Mutating a minibinder against a YdhG-like protein

The surface that the binder covers runs along the target's extended N-terminal segment, across a tryptophan-bearing loop with its neighboring strands, and onto a lysine-rich loop. The target is a YdhG-like domain-containing protein from Eubacteriales, possibly just one domain of it, and the binder is a 93-residue minibinder that meets it mainly with beta strands. All structures and binding outcomes here are predicted from modeled complexes, not measured.

Target sequence: MVHVTLTERIPEVPRITTVDAYIAEYNGDIQERLKKLRKLILDCSPDITEKISWGMPTFVLRGNLVHFSAQKRHIGFHPAPSAIEAFTSRLSGYKYSKGTVQFPNDKPIPYDLVREMVQFRVLENTAKGKRTEVL

Starting binder sequence: QDYDDDDVEIYVDLNPKEKYLDVDIYLEDNGGRTYSFRLYYDDYIVKAPDPNIKYVDVYKDDDELYVTVYVEDNGIQERFRFVVDLEELEKLQ

Predicted structure:
Amino acid sequence: MVHVTLTERIPEVPRITTVDAYIAEYNGDIQERLKKLRKLILDCSPDITEKISWGMPTFVLRGNLVHFSAQKRHIGFHPAPSAIEAFTSRLSGYKYSKGTVQFPNDKPIPYDLVREMVQFRVLENTAKGKRTEVL
Amino acid sequence: QDYDDDDVEIYVDLNPKEKYLDVDIYLEDNGGRTYSFRLYYDDYIVKAPDPNIKYVDVYKDDDELYVTVYVEDNGIQERFRFVVDLEELEKLQ
């Protein structure tokens, strides 16, 4: 067991409070990717709203829907574990973990797949109470 | 100074043969909390049965492993980031 130094812990009172402000912290290709993801997610339903949670863009429809964050060498897309599990066969070529898939900065983002994952999450959240016939 | 890492301790235990890292995060705030998971760092597979661990974002660059852990526990959200040098860690163990 080895002690590791924490490199960052997000403060309880965040400095960045809007998705606009979050995206404005980046430039070039990364900023373009963040703008495209934001637009693509919002276009999936007129009922989707946005906020900042965990210091990252968070999209809401009857609860948290999806999130994304810019990391050093990738964008983390967080559509929840259910979406990762449902789309595993189409995530070959990307790394994914608990509720998260990583889109490397040097590879294209699969925007059609992202849209499908968001649409899945929209259906899941709107089917509140989880009926077994909905998949 | 809004950031205070005195209250957070992160310990890792490397298994280089099975290629996983056991992670323990101790948070002394809010009555003392512990968040633990196993990370297979080549496939990014995370075994985290703790429902308070919502997301784990991992990437490996050569021997450096960059980890971000997103927690929500009793309505309190936490985000922990750390970097592990796998080669140096193996030497320490």

Every mutation is in the binder. Each trial is built on the running best, initially the starting design, and compared with it.

Relative to the running best, p.Tyr44Met, p.Phe80Lys and p.Leu89Val make a far poorer predicted binder. Originally, binder Tyr44 rests against target Lys95 and Gln102, Phe80 against target Leu6, and Leu89 against target Val2. The variant cannot be placed reliably, so its contacts are unknown. A charge beside a leucine and smaller side chains elsewhere could all cost nonpolar contact.

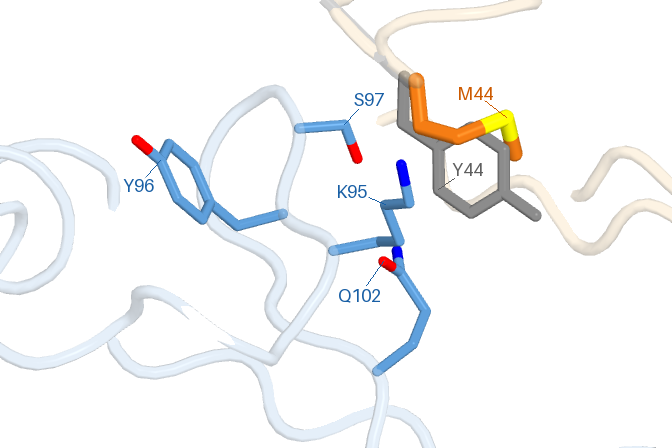
Binder p.Tyr44Met overlaid on the earlier pose near target Lys95 and Gln102, with the old side chain gray, the new one orange and target residues blue. These views use one predicted model apiece and draw its polar contacts as dashes; a bond that most other predictions lack is treated as absent in the text.

The loop and strand mutations p.Asp7Arg and p.Glu72Tyr are predicted to weaken binding greatly. Binder Asp7 only grazes target Arg9, as binder Glu72 does target Trp54, and the variant has no dependable pose. Arginine might repel target Arg9, but such faint contacts hardly explain so large a loss.

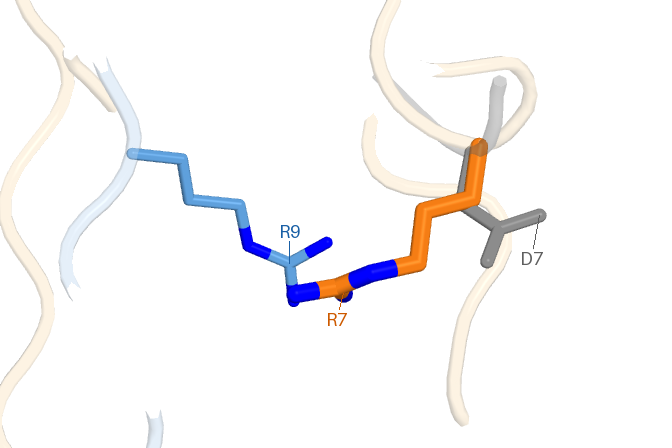
Binder p.Asp7Arg overlaid on the earlier pose near target Arg9.

In the p.Asp4Glu, p.Asp7Thr and p.Asp57Asn variant, predicted recognition of the target is far poorer. Binder Asp4 and Asp7 lie at the fringe of target Arg9, while Asp57 hydrogen-bonds to target His74 and touches Thr100. The new complex is too uncertain to read, though losing negative charge near basic patches may contribute.

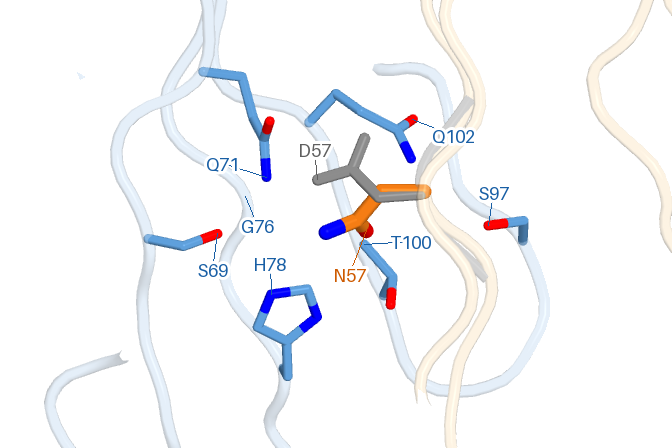
Binder p.Asp57Asn overlaid on the earlier pose near target Ser97, Thr100 and Gln102.

In our calculations, p.Val8Leu, p.Gln77Met and p.Arg81Leu are predicted to weaken binding sharply. Binder Val8 sits against target Leu6 and Arg9, and Gln77 hydrogen-bonds to the backbone of target Trp54. Binder Arg81 pairs its backbone with target Thr7 and Glu8 and forms a salt bridge with the latter. No trustworthy pose emerges, perhaps because methionine and leucine cannot replace those polar side-chain bonds.

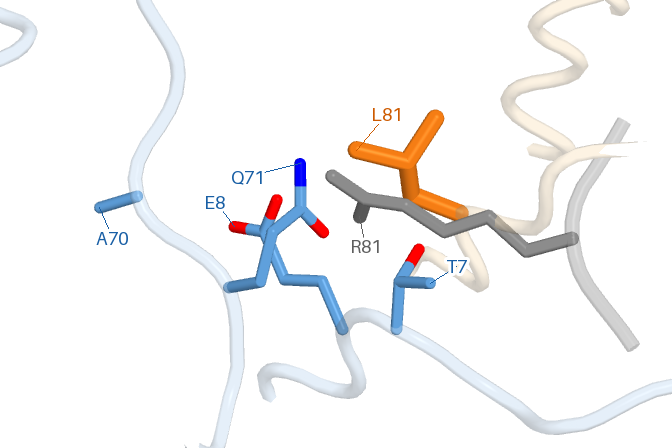
Binder p.Arg81Leu with target Thr7, Glu8 and Gln71.

Computed for p.Tyr70Arg with p.Glu72Asp: much weaker binding. Binder Tyr70 lies against target Trp54, Met56 and His78 and hydrogen-bonds to Gln71, whereas binder Glu72 is peripheral. The variant's position is unresolved. Trading a ring for a charge in this largely nonpolar patch is the likelier cause.

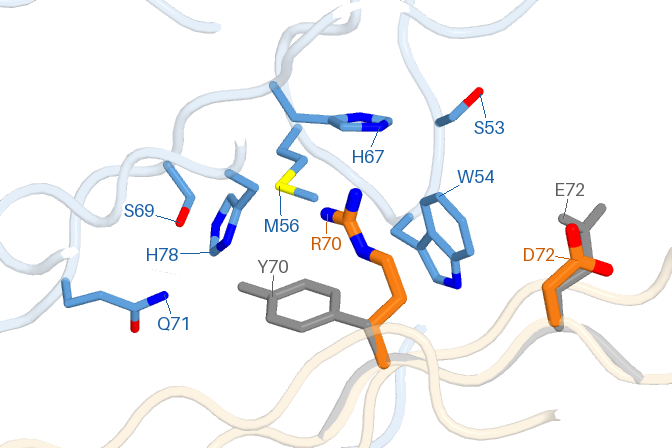
Binder p.Tyr70Arg and p.Glu72Asp overlaid on the earlier pose near target Trp54, Met56 and His78.

Introduced into the running best, p.Ile10Val, p.Lys54Met and p.Tyr55Asp produce a large predicted loss in binding. Binder Ile10 covers target Val4 and Leu6, and Lys54 leans on target Trp54. Binder Tyr55 reaches target Trp54, His67, His78 and Gly99. The models settle on no clear complex; a short, charged aspartate plausibly fills the tyrosine's space badly.

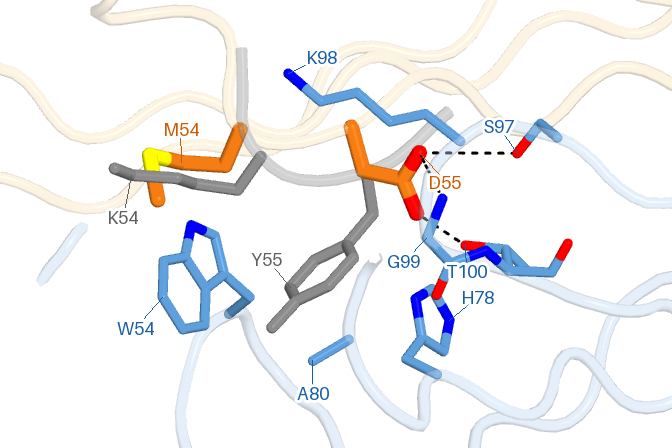
Binder p.Tyr55Asp and p.Lys54Met with target Trp54, His78 and Gly99.

Relative to the running best, p.Ala48Glu, p.Tyr70Asn and p.Gln93Phe make a much poorer predicted binder. Binder Ala48 bonds through its backbone to target Lys98, and Gln93 merely brushes target Val2. Again the pose is uncertain. Like arginine, asparagine removes the ring at binder position 70, a possible common cause, although neither is tested alone.

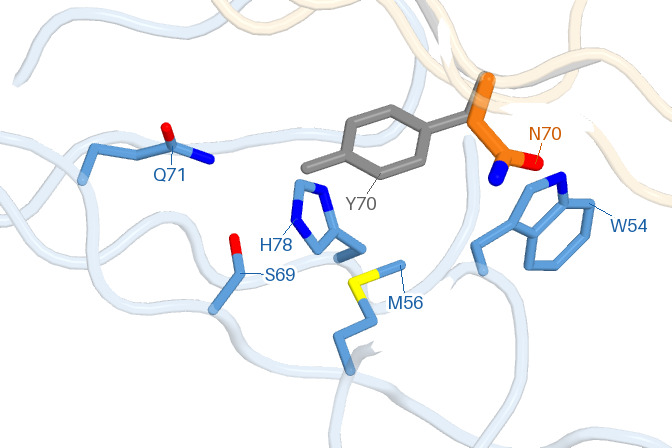
Binder p.Tyr70Asn overlaid on the earlier pose near target Trp54, Met56 and His78.

The loop and strand mutations p.Asp43Asn and p.Tyr70Phe are predicted to leave binding about as it is. Binder Phe70 keeps target Trp54 and Met56 and picks up Leu135, but loses His78 and the hydrogen bond to Gln71. Binder Asn43 gives up a faint contact with target Lys95 and Tyr96. The ring seems to matter more than its hydroxyl here. The starting design remains the running best.

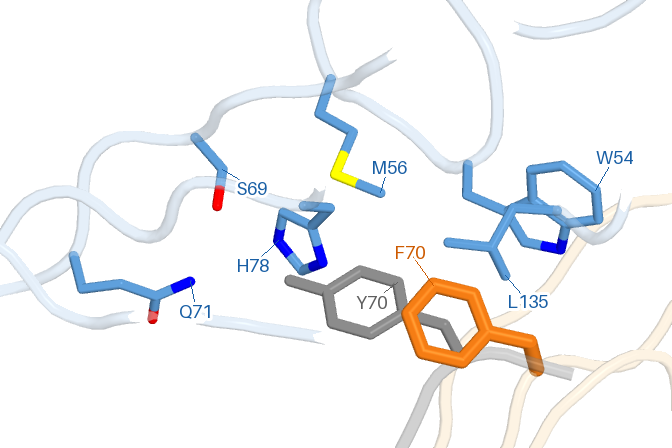
Binder p.Tyr70Phe with target Trp54, Met56, Gln71 and Leu135.

In the p.Tyr55Met and p.Gln77Glu variant, predicted recognition of the target is better. Binder Met55 loses the tyrosine's hydrogen bond to target His67 and its contact with Gly99, but still touches Trp54, His67 and His78 and adds Met56. Binder Glu77 keeps the bond to the backbone of target Trp54 and gains one to Ser53. A flexible nonpolar chain, a stronger hydrogen-bond acceptor or both may help. This variant becomes the running best.

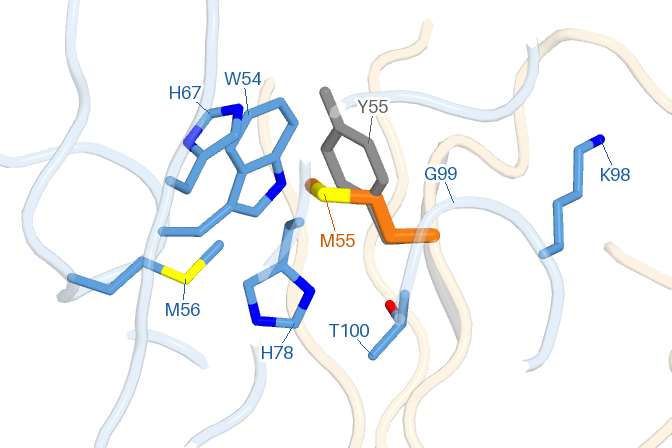
Binder p.Tyr55Met with target Trp54, Met56, His67 and His78.

In our calculations, p.Val46Ala, p.Arg81Tyr and p.Gln93Arg are predicted to weaken binding. Binder Tyr81 preserves the backbone pairing with target Thr7 and Glu8 but cannot form the salt bridge. Binder Ala46 exchanges valine's packing against target Ser97 and Lys98 for a backbone bond to Ser97, and binder Arg93 leaves target Val2, which the glutamine touches in the running best. Any of these losses could contribute.

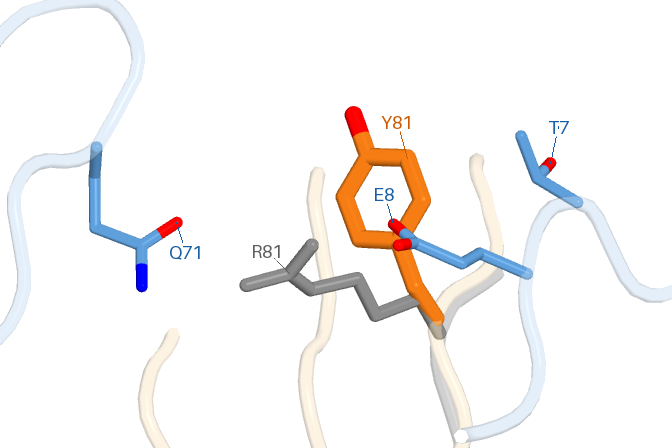
Binder p.Arg81Tyr with target Thr7 and Glu8.

Computed for p.Ile45Arg, p.Val71Leu and p.Val83Ala: tighter binding. Binder Arg45 just reaches target Lys98, Leu71 keeps valine's backbone bond to target Trp54, and Ala83 drops a marginal contact with target Thr7. These small differences do not explain the gain. It may be indirect, since binder Tyr44 moves from target Lys95 and Gln102 to Lys98, and binder Lys54 settles against target Trp54. All three mutations join the running best.

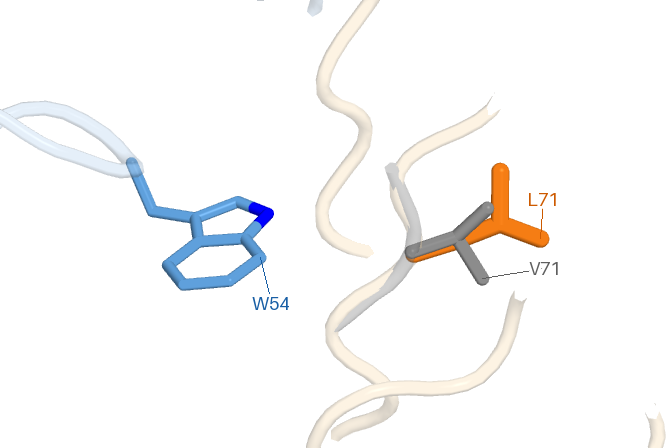
Binder p.Val71Leu near target Trp54, with the old binder overlaid on the new pose.

Introduced into the running best, p.Glu9Asp and p.Tyr59Trp produce a predicted loss in binding. Binder Asp9 hydrogen-bonds to target His3, which the glutamate only skims in the running best. Binder Trp59 extends the tyrosine's contact with target Lys95 to Tyr96 and Ser97. The contacts do not account for the result: touching more of the target need not improve a design.

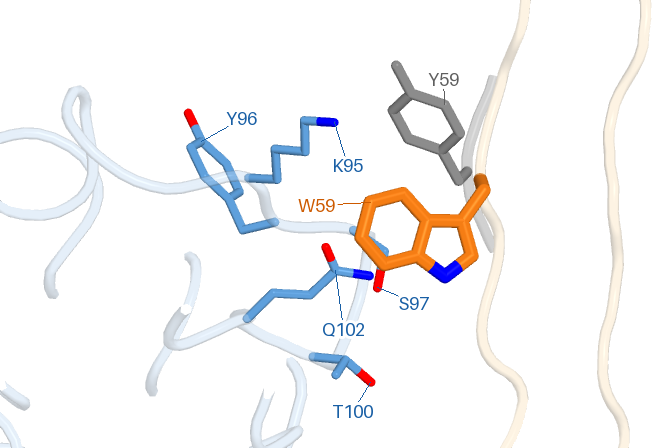
Binder p.Tyr59Trp with target Lys95, Tyr96 and Ser97.

Relative to the running best, p.Tyr70Phe and p.Glu78Lys make a far poorer predicted binder. Binder Phe70 stays against target Trp54 and adds Met56 and His78. Binder Lys78 keeps its backbone bond to target Trp54, but the salt bridge to target Arg9 disappears and the pose shifts. Since Phe70 is tolerated in an earlier background, a positive charge facing target Arg9 is the stronger suspect.

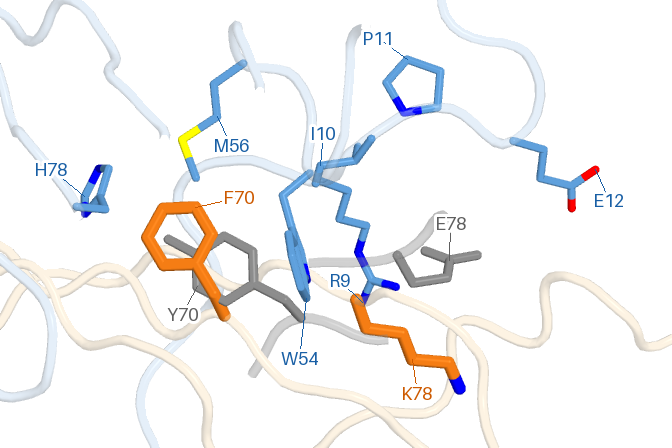
Binder p.Tyr70Phe and p.Glu78Lys with target Arg9, Trp54, Met56 and His78.

The strand mutations p.Tyr11Met and p.Glu72Lys are predicted to weaken binding. Binder Met11 covers target Met1 and His3 as the tyrosine does, and binder Lys72 makes fuller contact with target Trp54. Neither explains the decline directly. Elsewhere, binder Tyr44 returns from target Lys98 to Lys95, and binder Asp57 loses its hydrogen bond to target Ser97.

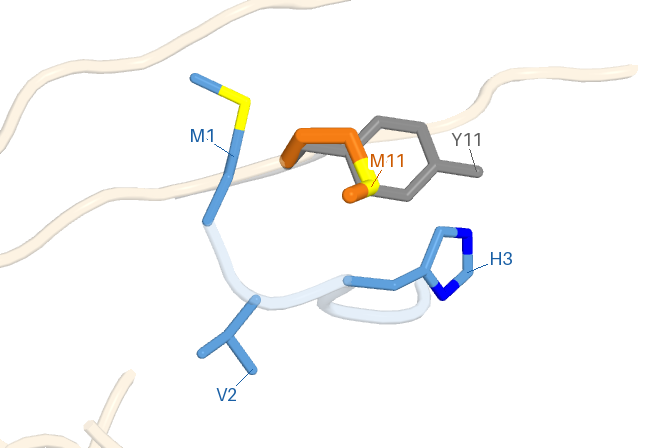
Binder p.Tyr11Met near target Met1, Val2 and His3, with the old binder overlaid on the new pose.

In the p.Ile10Val and p.Tyr70Phe variant, predicted recognition of the target is poorer. Binder Val10 retains the backbone pairing and packing with target Val4 and also reaches Leu6, while binder Phe70 holds target Trp54. However, binder Met55 loses target Trp54 and His67, and binder Val84 loses target Val4. Even conservative trims may loosen their neighbors' packing.

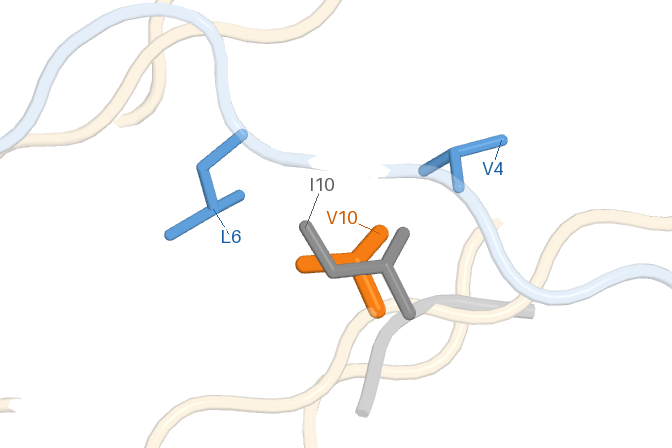
Binder p.Ile10Val with target Val4 and Leu6.

In our calculations, p.Val8His, p.Glu9Thr and p.Glu77Gln are predicted to weaken binding greatly. Binder Gln77 keeps the glutamate's contacts with target Ser53 and Trp54. Binder His8, however, loses target Leu6 and scarcely reaches Arg9, and binder Thr9 meets target Thr7 instead of His3. The pose shifts and binder Ile10 no longer pairs with target Val4, suggesting that the first strand has slipped.

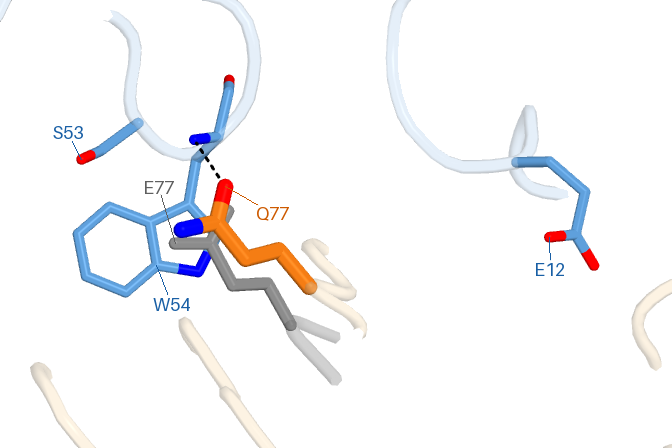
Binder p.Glu77Gln with target Glu12, Ser53 and Trp54.

Computed for p.Asp2Val with p.Val46Gln: weaker binding. Binder position 2 makes no lasting target contact in either form. Binder Gln46 turns a glancing contact with target Lys98 into a hydrogen bond to its backbone, but the pose shifts, binder Tyr44 leaves that lysine, and binder Lys54 leaves target Trp54. The new bond may not repay this rearrangement.

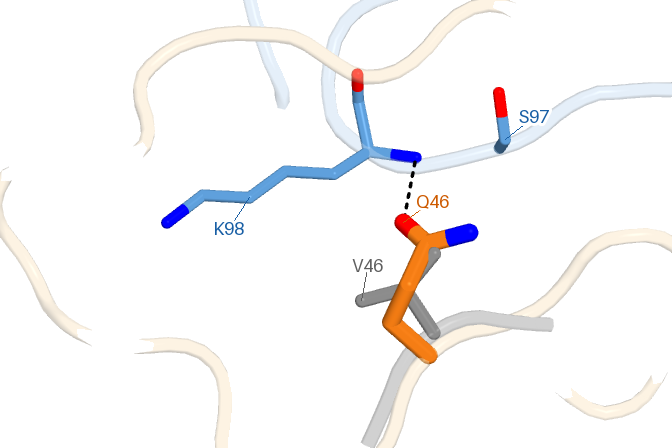
Binder p.Val46Gln near target Ser97 and Lys98, with the old binder overlaid on the new pose.

Introduced into the running best, p.Arg45Lys and p.Leu89Asn produce a predicted loss in binding. Binder Lys45 grazes target Lys98 just as the arginine does. Binder Asn89 largely lets go of target Val2, while binder Val12 and Val84 lose their packing against target Val2 and Val4, respectively. A polar amide probably disturbs this hydrophobic cluster.

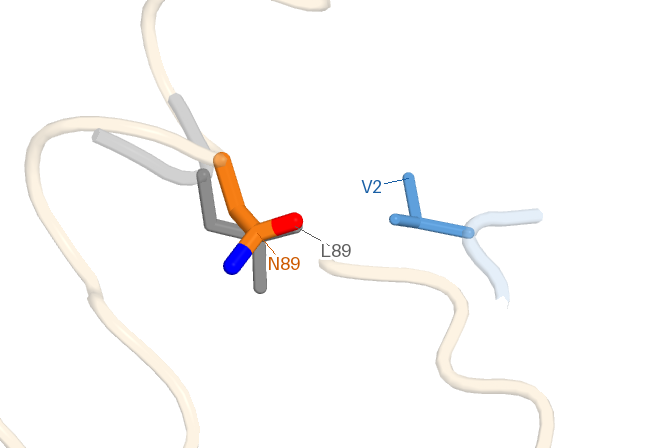
Binder p.Leu89Asn with target Val2.

The best design overall carries p.Ile45Arg, p.Tyr55Met, p.Val71Leu, p.Gln77Glu and p.Val83Ala. Its predicted binding is far better than that of the starting design, and its interface is modeled with confidence.

Final binder sequence: QDYDDDDVEIYVDLNPKEKYLDVDIYLEDNGGRTYSFRLYYDDYRVKAPDPNIKMVDVYKDDDELYVTVYLEDNGIEERFRFAVDLEELEKLQ

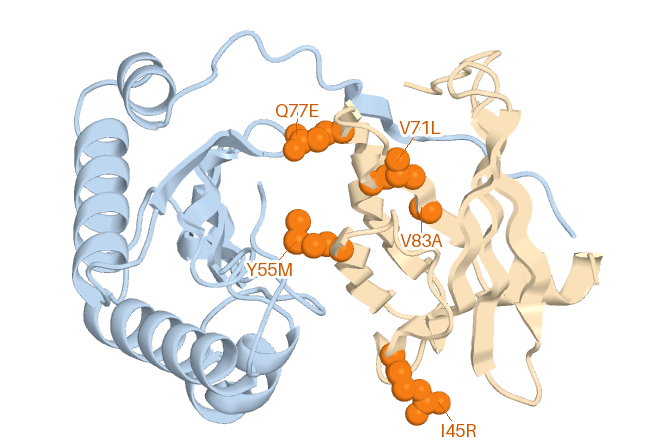
The whole final complex, with the target pale blue, the binder pale orange and side chains that differ from the start as orange spheres.

Every trial changes several residues, so preferences at single positions remain inferences. Along the target's N-terminal segment, the predictions favor backbone pairing from binder Ile10, Val12, Arg79 and Arg81. They also favor nonpolar side chains over target Val2, Val4 and Leu6, supplied by binder Val8, Ile10, Val12, Phe80, Phe82, Val84, Leu89 and Leu92. Complementary charges complete this stretch: binder Asp29 and Glu78 meet target Arg9, and binder Arg81 meets target Glu8.

Around target Trp54, the predictions favor methionine at binder position 55, an aromatic ring at 70, preferably tyrosine, and a hydrogen-bond acceptor such as glutamate at 77. At the lysine-rich loop, the favored arrangement has binder Tyr44 and Val58 holding target Lys98, with binder Asp57 hydrogen-bonding to target Ser97 and Thr100.

The predictions argue against a positive charge facing target Arg9, losing the salt bridge to target Glu8, and small polar or charged replacements at binder positions 55, 70 and 89. They also disfavor polar residues at binder positions 8 and 80, and added contacts that come at the expense of the existing strand pairing and packing.